# Mutations in a minibinder against a bacterial N-acetyltransferase domain-containing protein

The target was a bacterial N-acetyltransferase domain-containing protein, or possibly one domain of it.

Target sequence: MELRLEEVIDKDQKARIARVILEDLPEWFGLPESTKEYVTESKEKPFIVAKVDDEAAGFIVLTETSPDCAEIYVMGVRKKYHRLGIGRKLNEAYETLAKENGYTYSQVKTVATGHYDTYDQTNQFYLTVGYKPLEIFPTLWDEWNPCQVYVKYLGE

Starting binder sequence: MEELMAKLNALSLEEQIEVVTKFQEWIKANNEEAYKRFKRFSGNFLAAKEFAEKMMSKDPKLEAEFRKILEEKIAQ

Folding the sequences together gives this model.
Amino acid sequence: MELRLEEVIDKDQKARIARVILEDLPEWFGLPESTKEYVTESKEKPFIVAKVDDEAAGFIVLTETSPDCAEIYVMGVRKKYHRLGIGRKLNEAYETLAKENGYTYSQVKTVATGHYDTYDQTNQFYLTVGYKPLEIFPTLWDEWNPCQVYVKYLGE
Amino acid sequence: MEELMAKLNALSLEEQIEVVTKFQEWIKANNEEAYKRFKRFSGNFLAAKEFAEKMMSKDPKLEAEFRKILEEKIAQ
Repeated sequence: MELRLEEVIDKDQKARIARVILEDLPEWFGLPESTKEYVTESKEKPFIVAKVDDEAAGFIVLTETSPDCAEIYVMGVRKKYHRLGIGRKLNEAYETLAKENGYTYSQVKTVATGHYDTYDQTNQFYLTVGYKPLEIFPTLWDEWNPCQVYVKYLGE
Repeated sequence: MEELMAKLNALSLEEQIEVVTKFQEWIKANNEEAYKRFKRFSGNFLAAKEFAEKMMSKDPKLEAEFRKILEEKIAQ
């Protein structure tokens, strides 16, 4: 098994990769209107694919939130490639790309721990890859879904 | 509520997504504030299912509509 990470430039390639991988993940991307938006918007953003033996296994997309700060727009790993460390490798490549593009920080947002099992896993992933909790904003989204913001300094 | 969620969870993943999607569509037509909260999940079905359970626990009218949608799907 040979893992390679590459930046994708071609917009049609970005859309095909995102569509195939997100369609493989209906548990997390099964509500079709939002998935369609992810696919369309990913065409216009910096995009990294992880390939296993030349098959697209996962992807991660960078978006700018300010001149100094990037954010993970969307990422996904095909089910057959789960638990192989691909998510961590995608994050590493994303951080390298963000640093190369001049961003000082990366941020991510998710629902705070203790509200949804699926988002508890997301919180743990961000902690594992070195993000630091910045603040919980109780009503940024709504009171049922407190927003945990994480930040990571990209200079080291 | 356990009985209702157990019936939902016995369906295939595709069928569960269909039921939750129909519930979201009903909410969109009947309760704009509740619908805005559903949109937060950006397509995350597992989160949407948990959120629907939370909504139903606080509003019997929502539970009744969800049950109607679910029973229609089961009858198919």

The structures and binding effects described here, however plausible, were computed rather than measured.

## Phe45 to Ile, Ala47 to Val and Ala48 to Leu

When it came to the binder mutations Phe45 to Ile, Ala47 to Val and Ala48 to Leu, predicted binding got worse than for the starting design, which remained the reference. Phe45 had rested against target Glu27, and Ala47 against target Tyr116 and Tyr119, while Ala48 grazed target Leu31. The variant could not be placed reliably on the target. Enlarging both alanines may have crowded the interface, but their effect could not be separated from the loss of the ring.

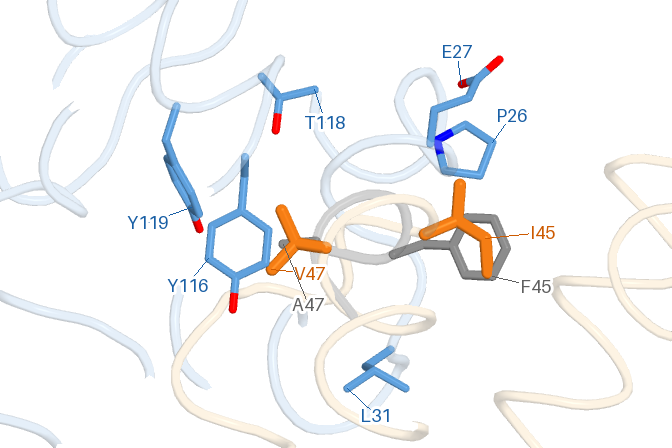
Phe45 to Ile and Ala47 to Val, with old side chains in gray, new ones in orange, and target residues including Glu27, Tyr116 and Tyr119 in blue. Here and below, any dashes link polar atoms that lie close in one sampled model; the discussion ignores those that don't recur across predictions.

## Gln24 to Asp and Ser42 to Val

The variant with Gln24 to Asp and Ser42 to Val was predicted to bind worse than the reference. Binder position 24 only brushed target Leu31 in either form. Ser42 had lain against target Tyr38, whereas valine made only glancing contact with target Leu31 and Tyr119, and neighbouring binder Gly43 lost its backbone hydrogen bonds to target Gly30 and Leu31. The branched valine may have disturbed the adjoining loop.

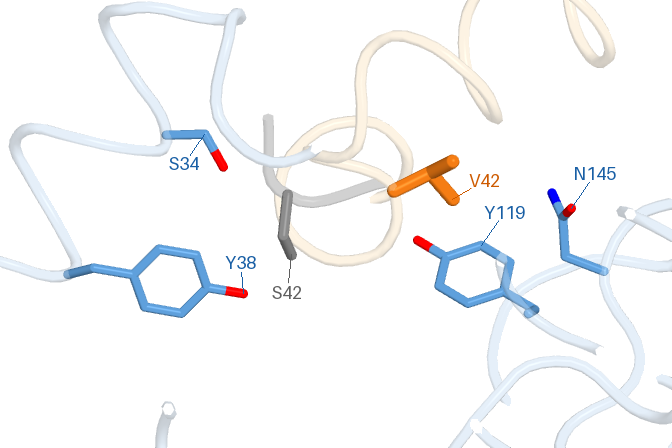
Ser42 to Val, with target Ser34, Tyr38 and Tyr119.

## Ser42 to Asn, Leu46 to Glu and Phe51 to Ser

If Ser42 to Asn, Leu46 to Glu and Phe51 to Ser were made, binding would be expected to suffer severely. No dependable complex emerged. In the reference, Ser42 met target Tyr38, Leu46 covered target Glu27, Trp28 and Thr118, and Phe51 leaned on target Tyr116 and Trp144. Removing large hydrophobic side chains and placing a carboxylate near target Glu27 were both plausible costs.

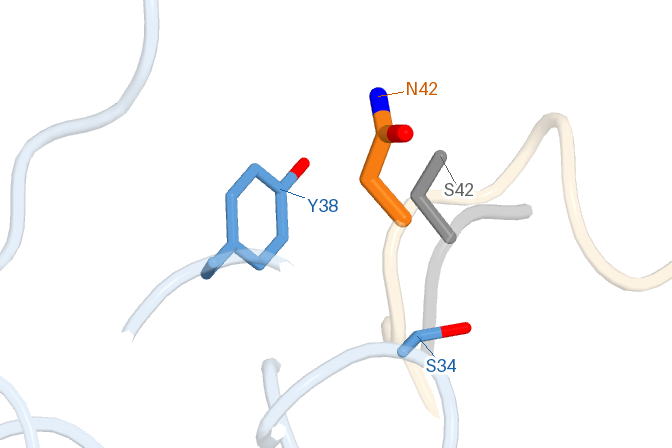
Ser42 to Asn, with target Ser34 and Tyr38.

## Arg40 to Ser, Ser42 to Phe and Lys54 to Ser

With Arg40 to Ser, Ser42 to Phe and Lys54 to Ser, modelled binding got worse, and the binder's placement became uncertain. Arg40 had reached target Trp141 and Asn145, while Lys54 lay against target Trp144 and hydrogen-bonded to the backbone of target His115. Serines were probably too short to replace these contacts, and phenylalanine may have been too large beside target Tyr38.

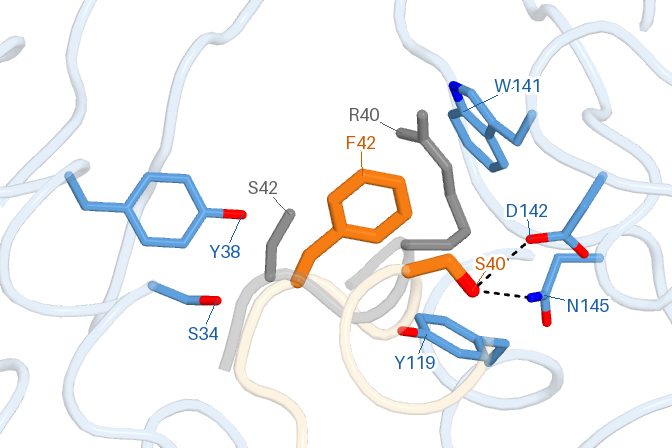
Ser42 to Phe and Arg40 to Ser, with target Tyr38, Trp141 and Asn145.

## Arg40 to Met, Gly43 to Phe and Phe45 to Tyr

The variant combining Arg40 to Met, Gly43 to Phe and Phe45 to Tyr was computed to bind worse. The backbone of binder Gly43 had hydrogen-bonded to target Gly30, Leu31 and Ser34. Glycine permits close approaches and turns that a bulky residue can obstruct, which may have mattered in this loop. However, the side chains facing target Trp141 and Glu27 changed too, and there was no trustworthy structure to interpret.

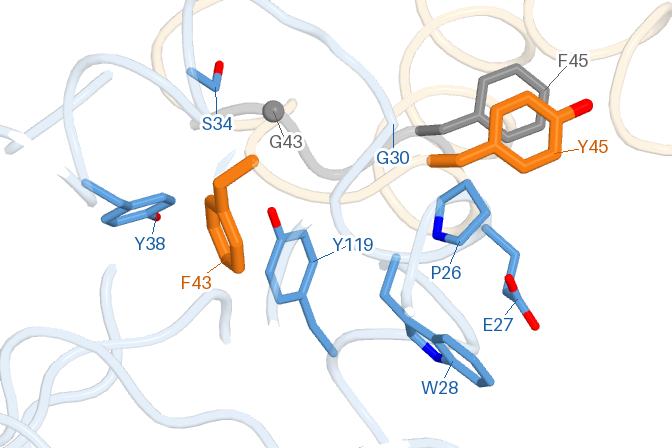
Gly43 to Phe and Phe45 to Tyr, with target Glu27, Gly30 and Ser34.

## Gln24 to Glu, Arg40 to Pro and Lys58 to Arg

If Gln24 to Glu, Arg40 to Pro and Lys58 to Arg were made, binding would be expected to improve greatly. This variant became the reference. Arg58, in the binder's fourth helix, kept the contact with target Trp144 and added a salt bridge to target Glu143. Pro40, in the third helix, still met target Trp141 but no longer Asn145. Along the second helix, binder Ile17, Val20 and Thr21 gained contacts with target Pro26, Leu31 and Pro32, respectively.

There were apparent costs: Glu24 sat near the like charge of target Glu33, binder Phe41 left target Tyr116, and binder Gly43 lost its backbone bonds to target Gly30 and Leu31. The broader packing and new salt bridge presumably outweighed them, although no single mutation could be credited.

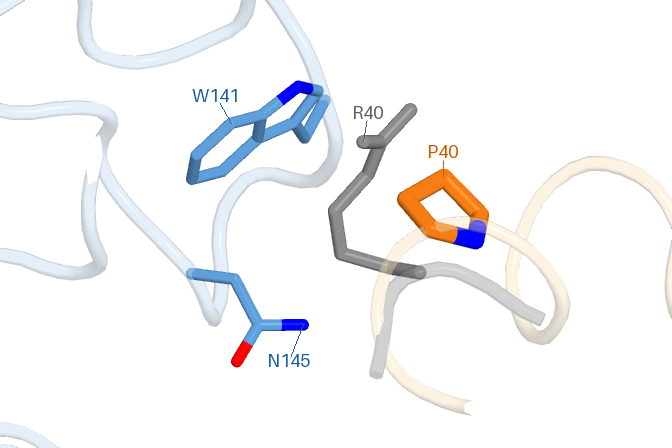
Arg40 to Pro, with target Trp141 and Asn145.

## Glu32 to Pro and Phe51 to Gln

When it came to Glu32 to Pro and Phe51 to Gln, predicted binding fell far below that of the new reference. Phe51 had contacted target Asp142, Trp144 and Asn145; glutamine retained the tryptophan contact and hydrogen-bonded to target Tyr116. Binder position 32 had no persistent target contact in either form, but proline lacks the amide hydrogen used in helical bonding and may have distorted the third helix. Binder Lys28 also lost its packing against target Glu33.

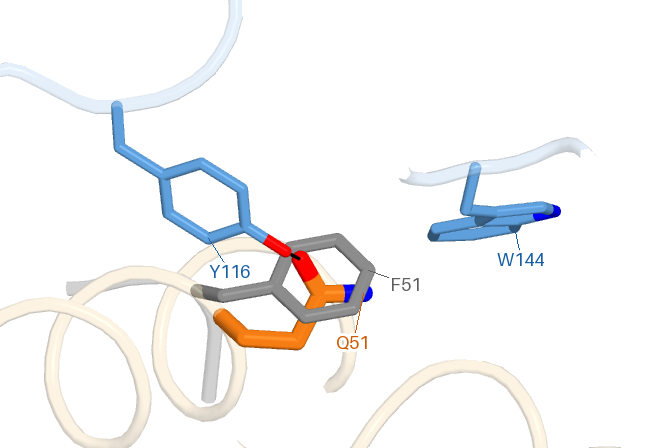
Phe51 to Gln, with target Tyr116 and Trp144 and the old binder laid onto the new pose.

## Arg37 to His, Gly43 to Ala and Phe45 to Leu

The variant carrying Arg37 to His, Gly43 to Ala and Phe45 to Leu was predicted to bind far worse, with no well-defined position on the target. Arg37 had only grazed target Asp142. Gly43 had skimmed target Trp28, Phe29, Ser34 and Tyr38, where even a methyl group might have been intrusive. Phe45 had packed against target Leu31 while its backbone bonded to target Glu27 and Trp28, an arrangement leucine may have supported less well.

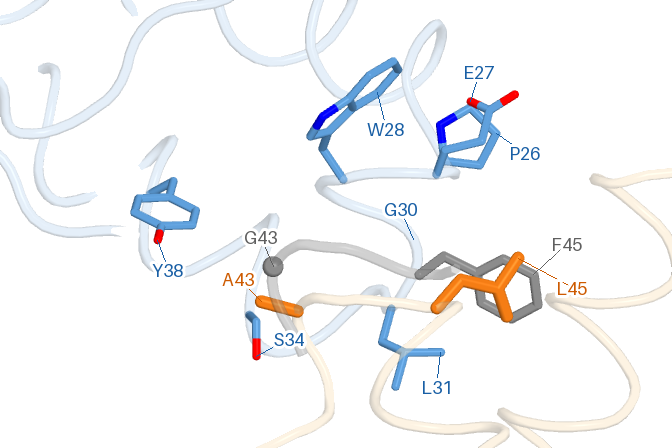
Phe45 to Leu and Gly43 to Ala, with target Glu27, Trp28, Leu31 and Ser34.

## Phe41 to Met and Glu72 to Asp

If Phe41 to Met and Glu72 to Asp were made, binding would probably improve, according to the prediction. Both were carried into the reference. Phe41 had touched target Val111, Trp141 and Asn145; methionine exchanged the tryptophan contact for one with target Tyr116. Binder Arg37 gained a salt bridge to target Asp142 as binder Arg58 lost its own to target Glu143. Since position 72 made no lasting target contact, the fit of the flexible methionine was the likelier explanation, though it was not tested alone.

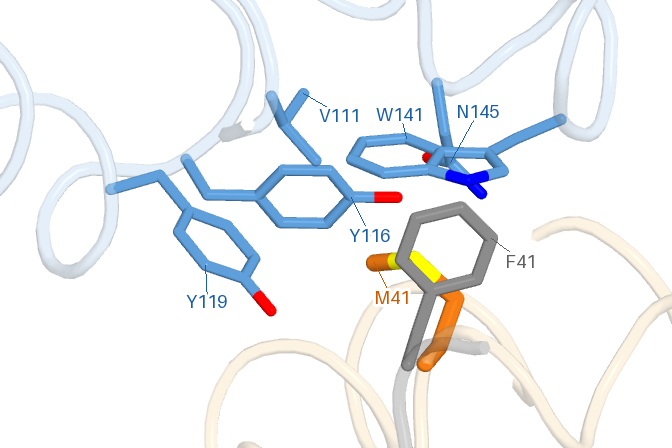
Phe41 to Met, with target Val111, Tyr116, Trp141 and Asn145.

## Leu13 to Lys and Ala47 to Trp

With Leu13 to Lys and Ala47 to Trp, computed binding got much worse, and no credible complex was obtained. Leu13 had offered a nonpolar surface to target Pro26 and Glu27, and lysine introduced a charge there. Ala47 already reached target Tyr116 and Tyr119 despite its small size, suggesting little room for an indole ring.

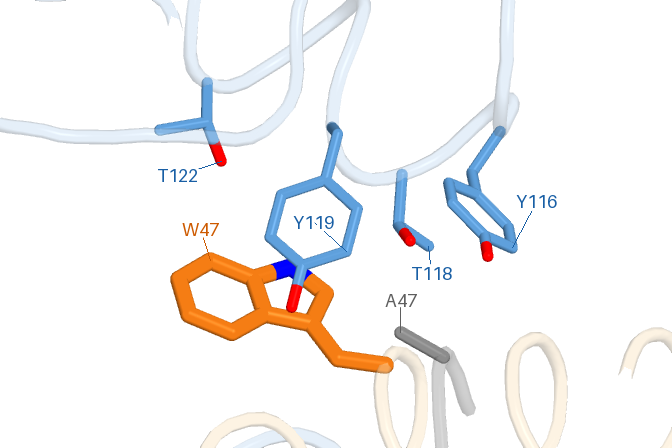
Ala47 to Trp, with target Tyr116, Thr118 and Tyr119.

## Tyr35 to Leu, Phe45 to Asp and Phe51 to Ile

The variant with Tyr35 to Leu, Phe45 to Asp and Phe51 to Ile was predicted to bind far worse. Its placement was unresolved, leaving only the former contacts as evidence. Leucine could not reproduce the hydrogen bond from Tyr35 to target Glu33. Aspartate put a negative charge where Phe45 had covered target Glu27 and Leu31, and isoleucine removed the flat ring beside target Trp144. Any of these could have contributed.

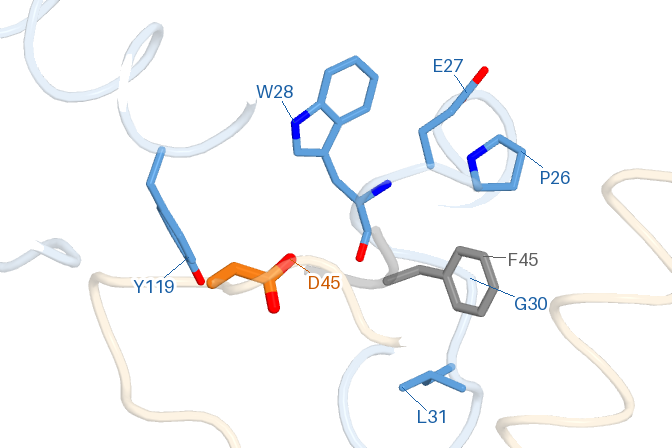
Phe45 to Asp, with target Glu27, Trp28 and Leu31 and the variant laid onto the earlier design's pose.

## Leu8 to Phe and Phe51 to Gln

If Leu8 to Phe and Phe51 to Gln were made, binding would be expected to stay about the same, so the reference was kept. Binder position 8 made no regular target contact before or after. Gln51 stayed against target Trp144 and hydrogen-bonded to target Asp142 and Asn145, while binder Arg37 gained packing and a salt bridge to target Glu143. These contacts may have compensated for the lost ring. The result also cast suspicion on Glu32 to Pro in the earlier Gln51 variant, although the reference had since changed.

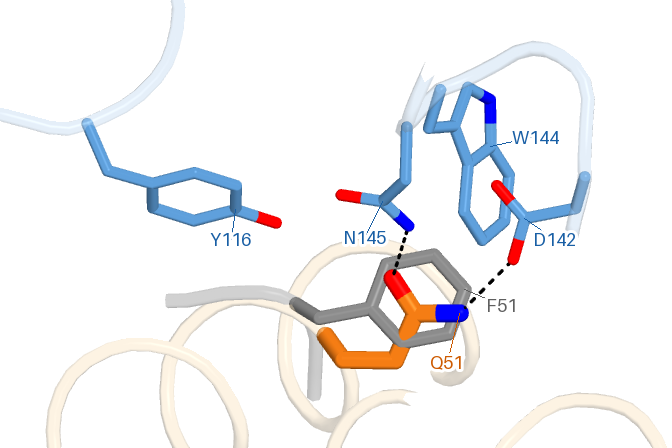
Phe51 to Gln, with target Asp142, Trp144 and Asn145.

## Glu50 to Arg and Lys54 to His

When it came to Glu50 to Arg and Lys54 to His, modelled binding got worse. Arg50 preserved the packing against target Tyr116 and added a hydrogen bond to the backbone of target His115. His54 still met target Trp144, but binder Arg58 lost its contact with that ring. With packing also gained by binder Arg37 and Met41, the contacts did not clearly explain the decline.

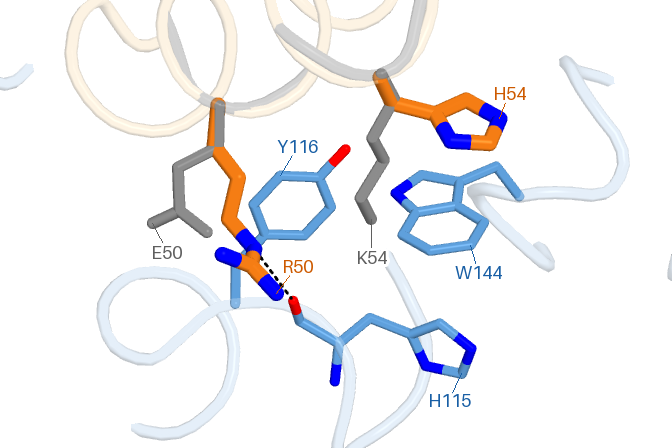
Glu50 to Arg and Lys54 to His, with target His115, Tyr116 and Trp144.

## Ser42 to Ala and Glu50 to Ile

The variant with Ser42 to Ala and Glu50 to Ile was predicted to bind about as well as the reference and was not carried forward. Position 42 traded a backbone hydrogen bond to target Ser34 for light contacts, and isoleucine lay against target Tyr116 as glutamate had. This suggested that neither the serine hydroxyl nor the glutamate charge was essential.

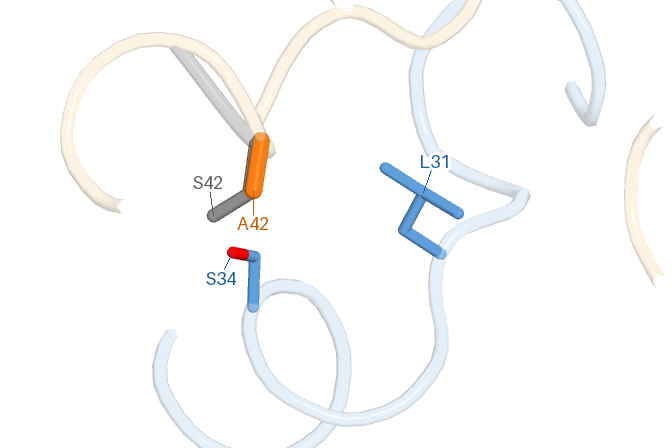
Ser42 to Ala, with target Leu31 and Ser34.

## Leu13 to Tyr and Arg58 to Met

If Leu13 to Tyr and Arg58 to Met were made, predicted binding would be severely compromised. The variant found no convincing bound arrangement. Tyrosine may have fitted poorly into leucine's place against target Pro26 and Glu27, while methionine removed a positive charge beside target Trp144 and its acidic neighbours. The two effects could not be told apart.

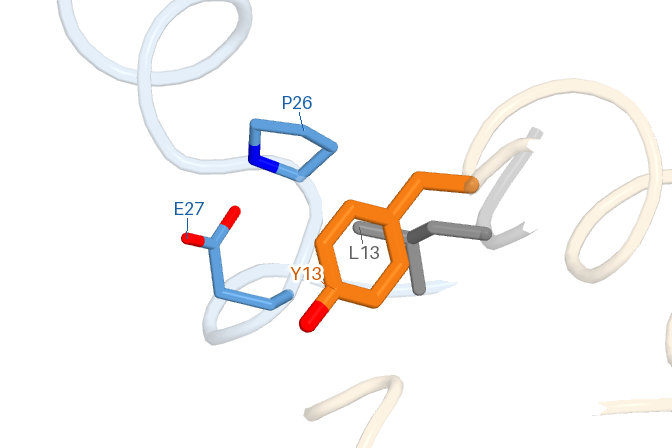
Leu13 to Tyr, with target Pro26 and Glu27.

## Glu24 to Leu, Arg37 to Ala and Arg58 to Lys

With Glu24 to Leu, Arg37 to Ala and Arg58 to Lys, computed binding got worse. Leu24 removed the like-charge pairing with target Glu33 and settled against target Leu31, though binder Phe38 lost its contact there. Lys58 still reached target Trp144. Ala37 touched target Asp142 but could not form the salt bridge, a loss that may have outweighed any relief at position 24.

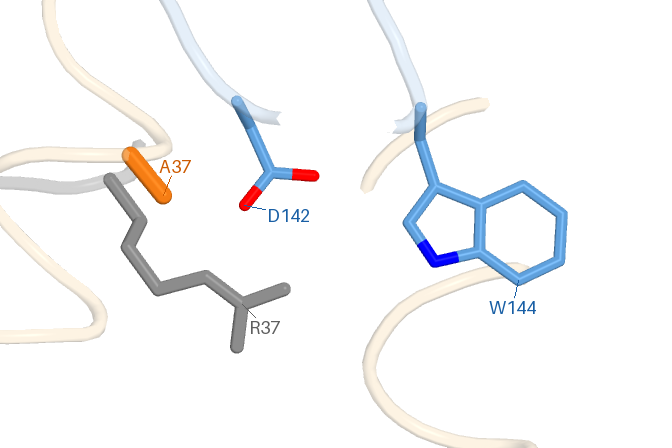
Arg37 to Ala, with target Asp142 and Trp144.

## The resulting design and the target's preferences

The best design carried Gln24 to Glu, Arg40 to Pro, Phe41 to Met, Lys58 to Arg and Glu72 to Asp. It was predicted to bind far better than the starting design, with a confidently modelled interface.

Final binder sequence: MEELMAKLNALSLEEQIEVVTKFEEWIKANNEEAYKRFKPMSGNFLAAKEFAEKMMSRDPKLEAEFRKILEDKIAQ

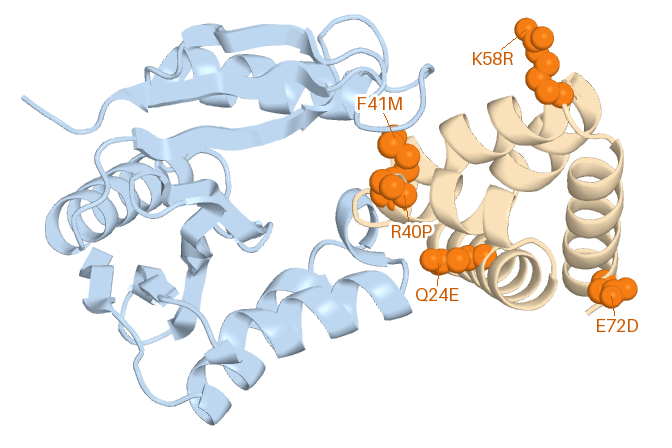
The whole final complex, with the target in pale blue, the binder in pale orange and side chains that differ from the start as orange spheres.

The predictions favored a binder whose Asn44, Phe45 and Leu46 formed backbone hydrogen bonds with the target's Glu27 and Trp28 segment, flanked by small residues: serine or alanine at 42, glycine at 43 and alanine at 47. Around this centre they favored nonpolar packing, with binder Leu13 and Ile17 against target Pro26, and binder Val20, Phe38 and Phe45 against target Leu31. Binder Pro40 suited target Trp141, and a flexible Met41 suited target Val111 and Tyr116.

At the acidic patches, the favored design paired binder Lys28, Lys39 and Arg37 with target Glu33, Glu37 and Asp142, respectively. Binder Phe51, Lys54 and Arg58 gathered around target Trp144, although glutamine at 51 and isoleucine at 50 were each tolerated in one setting.

The predictions disfavored variants that enlarged binder positions 42, 43 or 47, replaced Leu13, Phe45 or Lys54, removed the charge at 37, or put proline at 32. Because every variant combined mutations, each of these preferences remained an inference about an individual position.